The binding site on the Gemmataceae chemotaxis protein methyltransferase CheR poses a problem of mixed chemistry. Exposed phenylalanine, leucine, alanine and proline side chains form a nonpolar patch with acidic residues at its edges. A binder has to cover that patch while accommodating carboxylates, which are costly to strip of water.

The target sequence is: MTEMIDHTPRILVVDDNEDAATTLSFLLQAAGYDVRTCFDGKAALDVASGFSPDACVLDISMPGMDGYELARRLREQATERPQSLVLATVTAYGDHAHLERATDAGFDLHFTKPADPSEVADQLGEYVRR

The starting design, a 90-residue minibinder and the first lead, is: HLSPAERERRARRLRRRYARRLRRRFGDRFAKYPYDPETAARLTVNIALSFRDEEKARFYFEKLLERFDDPEIVAVLREDYEEAIRLRRQ

All structures and outcomes here come from structure prediction, and no binding has been measured. Mutations are always in the binder, and residues of the target are labelled as such.

## Variant 1: L64→K

L64→K is predicted to be strongly deleterious. In the starting design, L64 on helix 3 rests against target F26, whereas the lysine variant has no reliable binding pose. A charge beside the aromatic ring probably disrupts nonpolar packing.

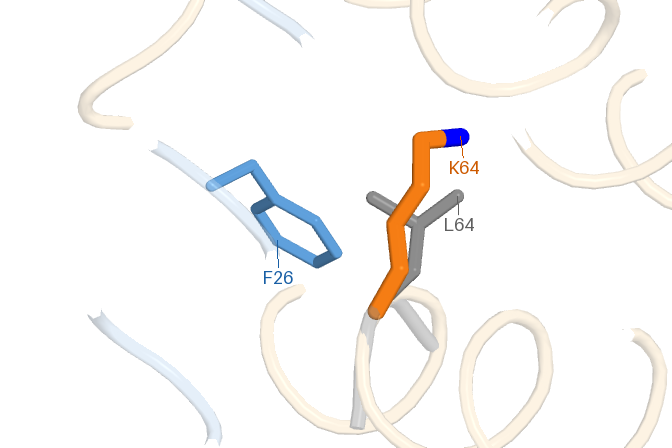
L64→K beside target F26, with the old side chain in gray, the new one in orange and the target in blue. Throughout, dashed lines are the polar contacts of just the one model drawn; the text follows the consensus of the predictions, so the two can differ.

## Variant 2: L64→D

L64→D scores below the current lead. Aspartate replaces the leucine on target F26 with a short, strongly hydrated group, and the complex again becomes uncertain. Since both charges are disfavored, the position seems to need hydrophobic character.

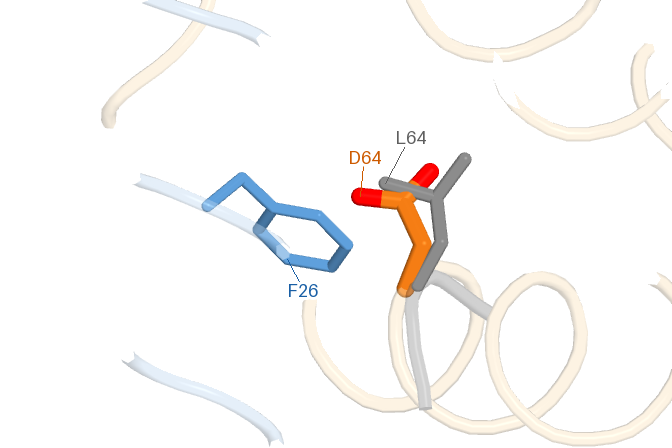
L64→D beside target F26.

## Variant 3: I47→L/S50→Q/R67→V

I47→L/S50→Q/R67→V is predicted to be neutral and is not kept. On helix 2, I47 lies against target F26 and S50 against target P117. Their replacements make only glancing contact, L47 with target F26 and L27, and Q50 with target T23. On helix 3, V67 loses the arginine's contact with target F26.

Elsewhere, R52 loses its salt bridge to target E119, while Y35 gains target F26 and Q29, and Y60 gains target S118. These shifts may offset one another.

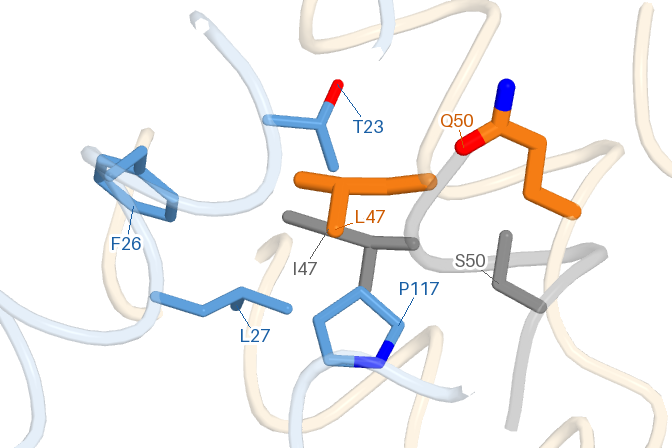
I47→L and S50→Q with target T23, F26, L27 and P117.

## Variant 4: R15→E

Computed binding goes down with R15→E. R15 on helix 1 forms a salt bridge with target D19, and the glutamate variant cannot be placed with confidence. Reversing the charge plausibly turns an attraction into a repulsion.

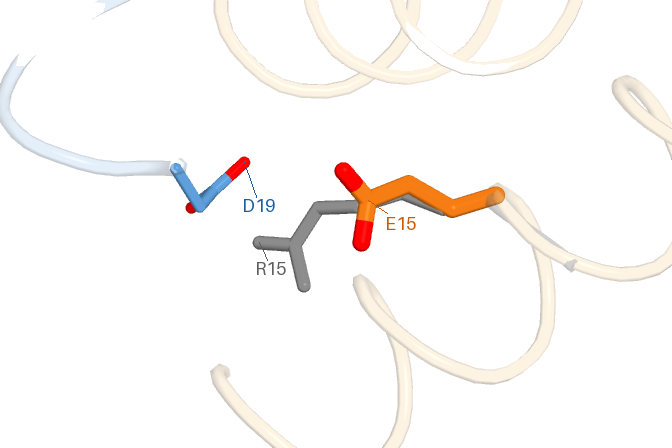
R15→E near target D19, with the variant laid onto the earlier design's pose.

## Variant 5: Y60→L

The calculation disfavors Y60→L. Y60 on helix 3 covers target L27 and A30, and with leucine no dependable pose emerges. Hydrophobicity alone appears insufficient, perhaps because leucine lacks the reach and flat face of a ring.

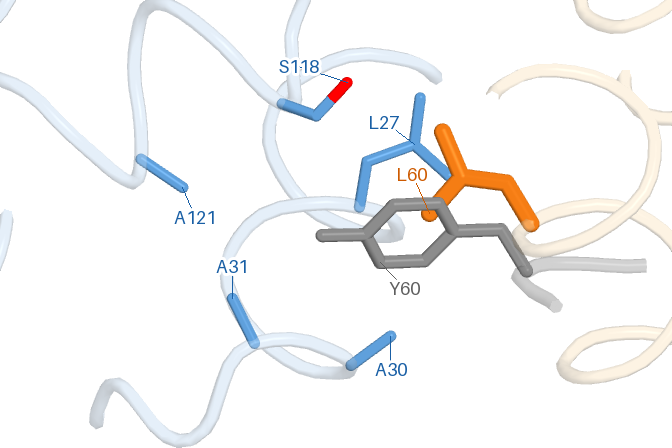
Y60→L with target L27, A30, A31, S118 and A121.

## Variant 6: R42→V

With R42→V the modelled interface improves greatly, and this variant becomes the current lead. R42 on helix 2 both packs against target D19 and forms a salt bridge with it, while valine keeps only the packing. Y35 gains contact with target F26 as R67 loses it, and the salt bridges from R52 to target E119 and from K56 to target D122 disappear.

The contacts do not readily explain so large a gain. A compact side chain may fit better here than a long, flexible one, and more ion pairs evidently need not mean better predicted binding.

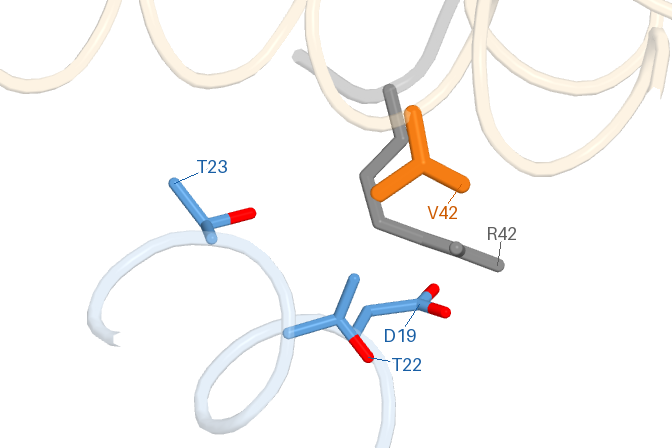
R42→V with target D19, T22 and T23.

## Variant 7: N46→K

N46→K scores below the new lead. N46 on helix 2 sits against target T23 and hydrogen-bonds to it. Lysine preserves the contact but loses the bond, and R67 returns to target F26. The short amide probably suits the threonine hydroxyl better than a long, charged chain does.

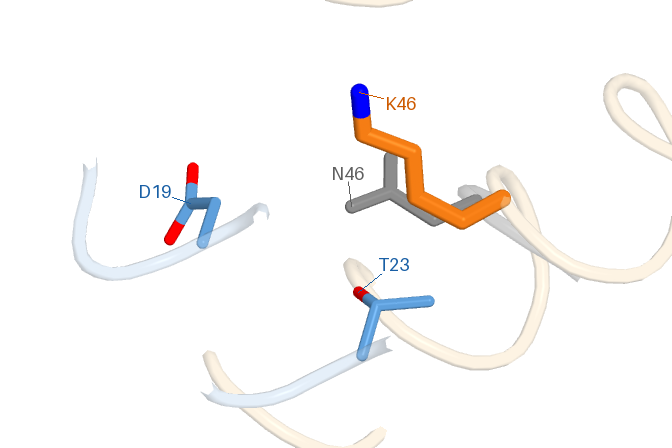
N46→K with target D19 and T23.

## Variant 8: I47→K

Computed binding drops sharply with I47→K. In the current lead, I47 on helix 2 contacts target F26 and L27, and the lysine variant has no well-defined pose. The likely cost is burying a charge in the middle of the nonpolar patch.

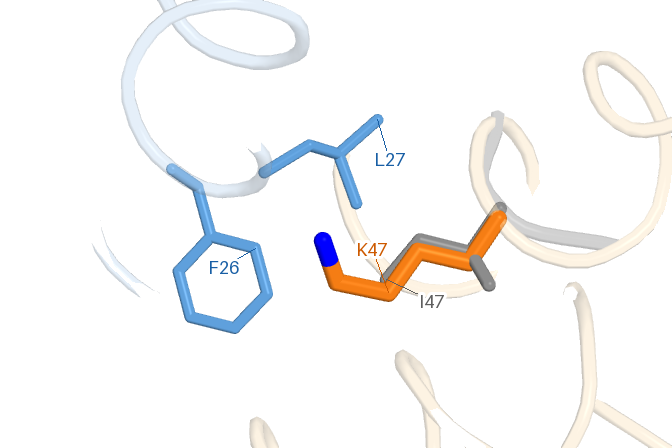
I47→K near target F26 and L27, with the variant superimposed on the earlier design's pose.

## Variant 9: I47→W

I47→W is strongly disfavored by the calculation. The isoleucine's fit against target F26 and L27 again gives way to an uncertain complex. Tryptophan is largely hydrophobic, so its bulk is the more likely problem, especially as leucine is tolerated within variant 3.

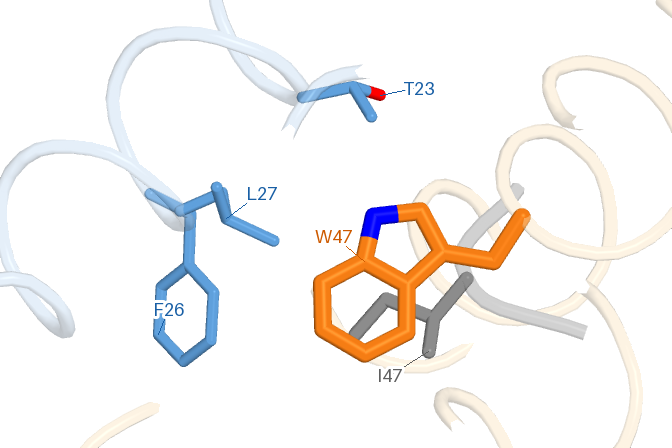
I47→W with target T23, F26 and L27.

## Variant 10: D28→E/R52→K/D53→S

D28→E/R52→K/D53→S is predicted to be beneficial, and all three loop mutations pass into the current lead. R52 only grazes target D116 in the previous lead. K52 packs against that residue, makes a backbone hydrogen bond to it and forms a salt bridge with target E119. S53 lightly touches target D116, where D53 has no steady contact, and position 28 has none in either form. R67 also regains target F26.

Better seating of residue 52 and removal of a negative charge near the acidic edge are both plausible causes, but no single mutation can be credited.

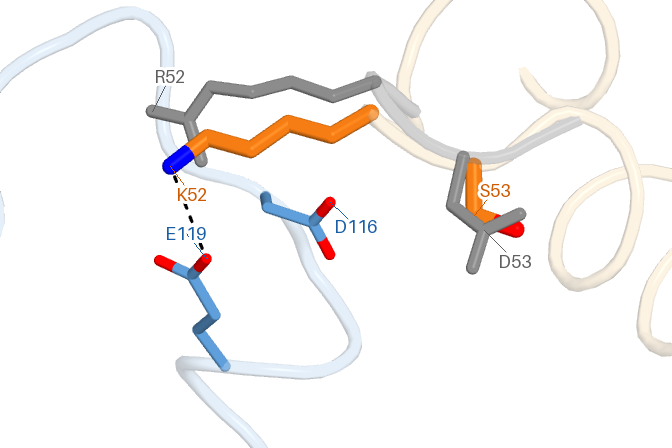
R52→K and D53→S with target D116 and E119.

## Variant 11: F51→I

F51→I scores above the current lead and replaces it. Both side chains at this loop position contact target L27, P117 and S118. K56 recovers its salt bridge to target D122, while I47 no longer packs against target L27, nor K52 against target D116. The smaller, branched residue may let the loop settle more comfortably on the same surface.

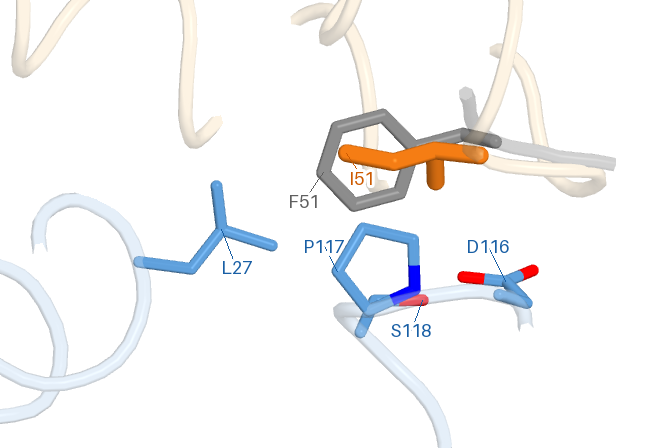
F51→I with target L27, D116, P117 and S118.

## Variant 12: S50→E/I51→Y/L64→Y

The modelled interface deteriorates severely with S50→E/I51→Y/L64→Y. In the lead, S50 meets target P117, I51 meets target L27, P117 and S118, and L64 meets target F26. The variant yields no trustworthy pose. All three side chains grow and one gains a charge, so crowding or desolvation could be responsible, although the individual effects cannot be separated.

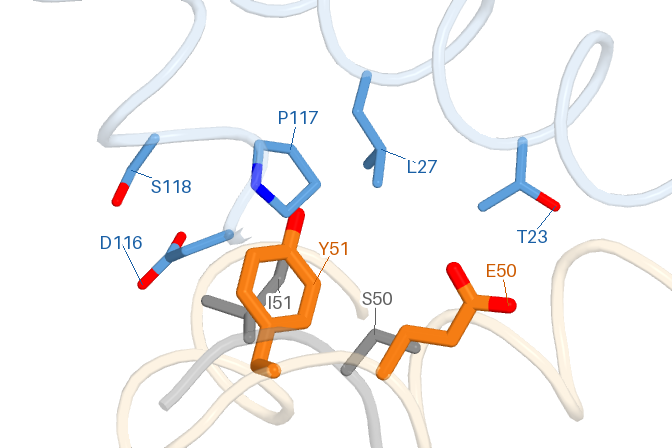
S50→E and I51→Y with target T23, L27, D116, P117 and S118.

## Variant 13: S50→A

S50→A leaves computed binding about level, and the lead keeps serine. Either residue on helix 2 rests against target P117, which suggests that the hydroxyl adds little and a small side chain is enough.

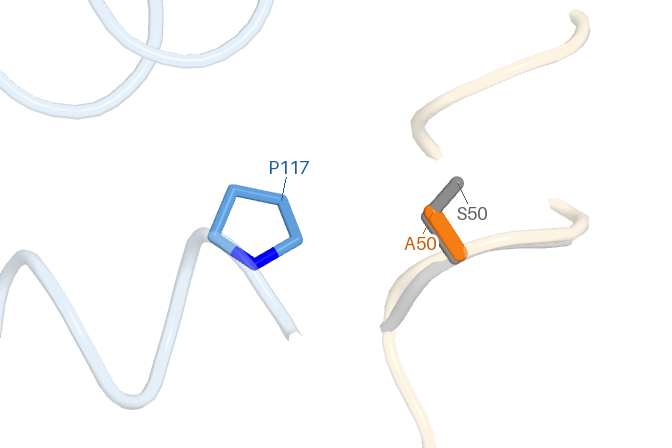
S50→A beside target P117.

## Variant 14: I51→V

I51→V is predicted to be neutral, so isoleucine stays. Valine, one carbon smaller, retains target P117 and S118 but no longer reaches target L27. That contact appears dispensable, possibly because Y60 also covers it.

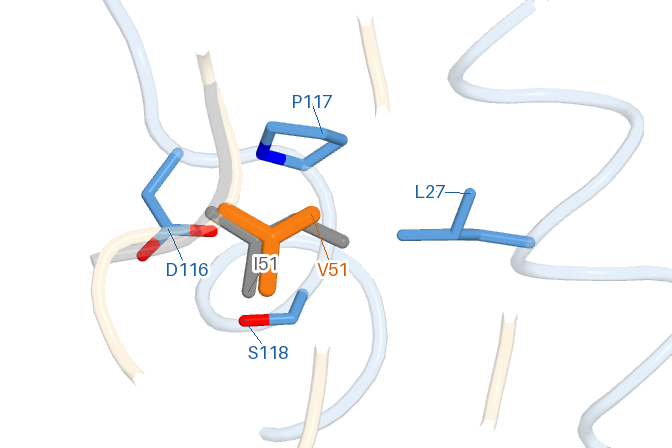
I51→V with target L27, D116, P117 and S118.

## Variant 15: R15→H

R15→H scores about the same as the current lead and is not adopted. The salt bridge to target D19 becomes a hydrogen bond. Taken with the glutamate variant, this suggests that the carboxylate needs a compatible polar partner, though not necessarily a full positive charge.

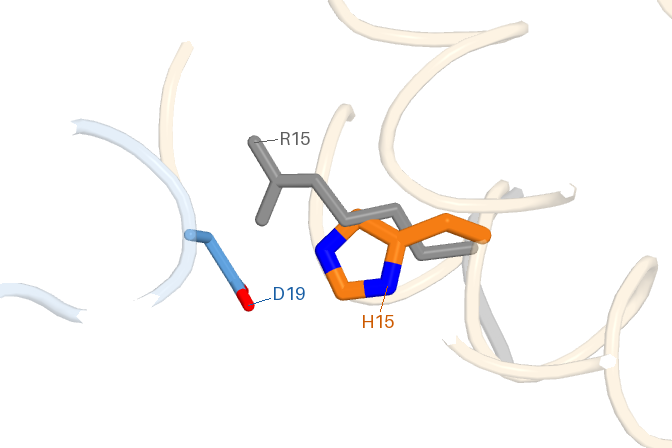
R15→H beside target D19.

## Variant 16: L64→V

The calculation is indifferent to L64→V, and leucine remains. Valine still contacts target F26. Elsewhere, I47 gains target L27 and K63 gains target F26, while L43 loses target T23. The interface seems able to adjust around a smaller nonpolar residue, in contrast to the charged ones tried here.

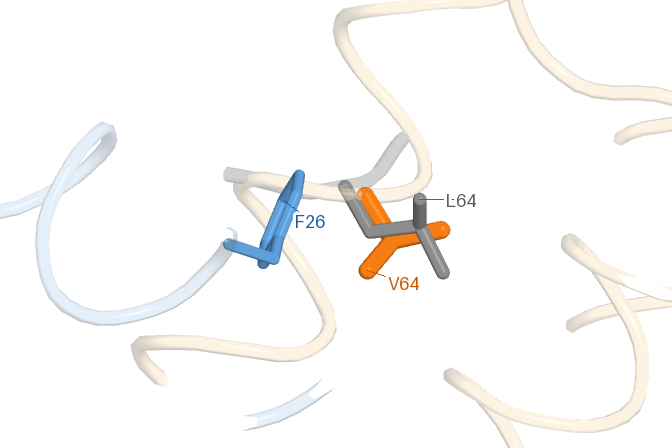
L64→V beside target F26.

## Variant 17: R25→E/V42→T/K52→R

R25→E/V42→T/K52→R makes little difference to computed binding and is not carried forward. Position 25 on helix 1 has no stable target contact before or after. T42, close to valine in shape, still rests on target D19. R52 keeps the backbone hydrogen bond to target D116 and adds packing and a salt bridge there. These extra contacts bring no net gain, although opposing effects could be hidden within the combination.

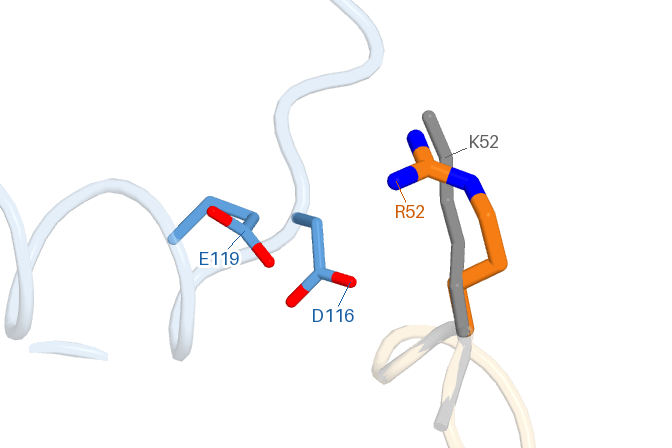
K52→R with target D116 and E119.

## Variant 18: Y60→F

Y60→F is neutral in the prediction, and the lead is unchanged. Phenylalanine covers target L27 and A30 as tyrosine does. Since leucine is disfavored here, the ring appears to matter more than the hydroxyl.

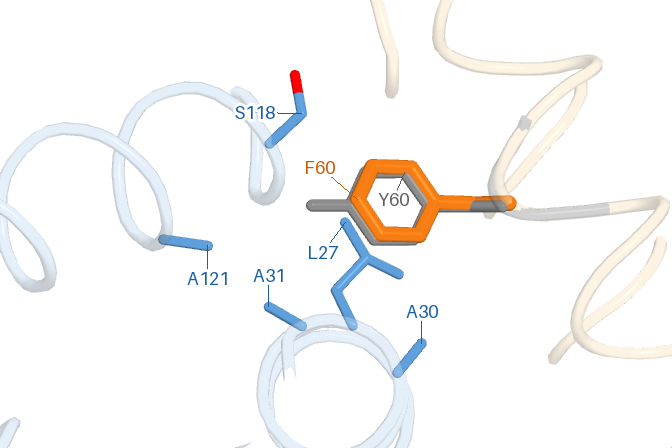
Y60→F with target L27, A30, A31, S118 and A121.

## Variant 19: Y35→E

Y35→E scores level with the current lead and is not retained. The loop tyrosine leans on target F26, whereas glutamate makes no lasting target contact. This interaction is probably peripheral, since L43, I47 and L64 also cover that ring.

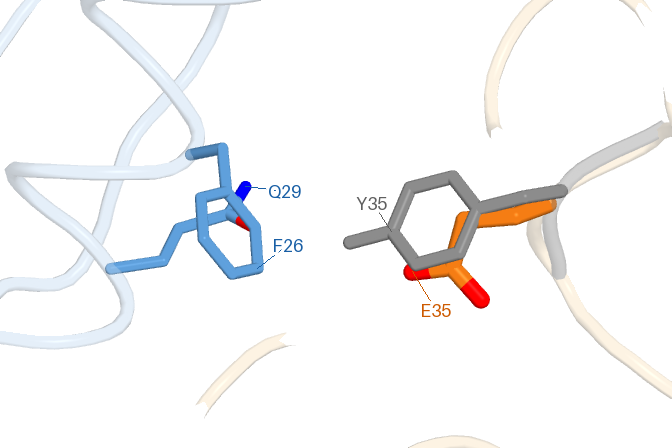
Y35→E with target F26 and Q29.

## The final design

The best design overall is variant 11, which carries D28→E/R42→V/F51→I/R52→K/D53→S. It scores far above the start, and its interface is predicted with confidence.

Its sequence is: HLSPAERERRARRLRRRYARRLRRRFGERFAKYPYDPETAAVLTVNIALSIKSEEKARFYFEKLLERFDDPEIVAVLREDYEEAIRLRRQ

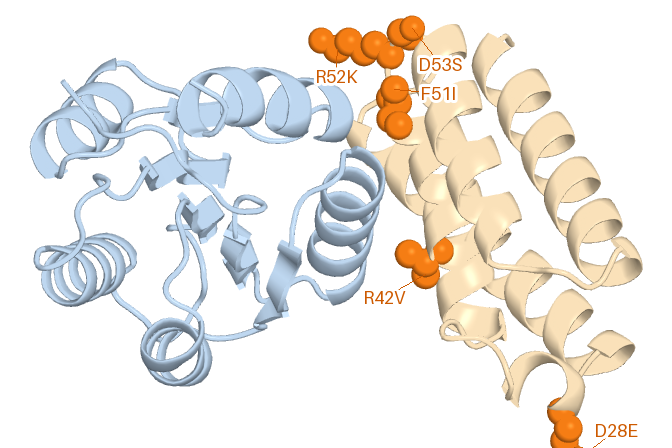
The final complex, with the target in pale blue, the binder in pale orange and side chains that differ from the start as orange spheres.

## What this target wants

The predictions favor a closely fitted nonpolar core. Binder L43, I47 and L64 gather around target F26, and an aromatic ring at position 60, tyrosine or phenylalanine, covers target L27 and A30. Positions 47 and 64 suit moderately sized aliphatic residues. Against target P117, the calculation accepts serine or alanine at 50 and prefers isoleucine to phenylalanine at 51, with valine doing about as well as isoleucine.

At the edges, the predictions favor a compact residue at 42 and arginine or histidine at 15, both facing target D19, along with asparagine at 46 to hydrogen-bond with target T23. Lysine or arginine at 52 can provide the backbone hydrogen bond to target D116.

The calculation argues against lysine or tryptophan at 47, either charge at 64, leucine at 60, lysine at 46, glutamate at 15, and enlarging 50, 51 and 64 together. Despite the site's acidic border, additional salt bridges are no dependable route to better predicted binding.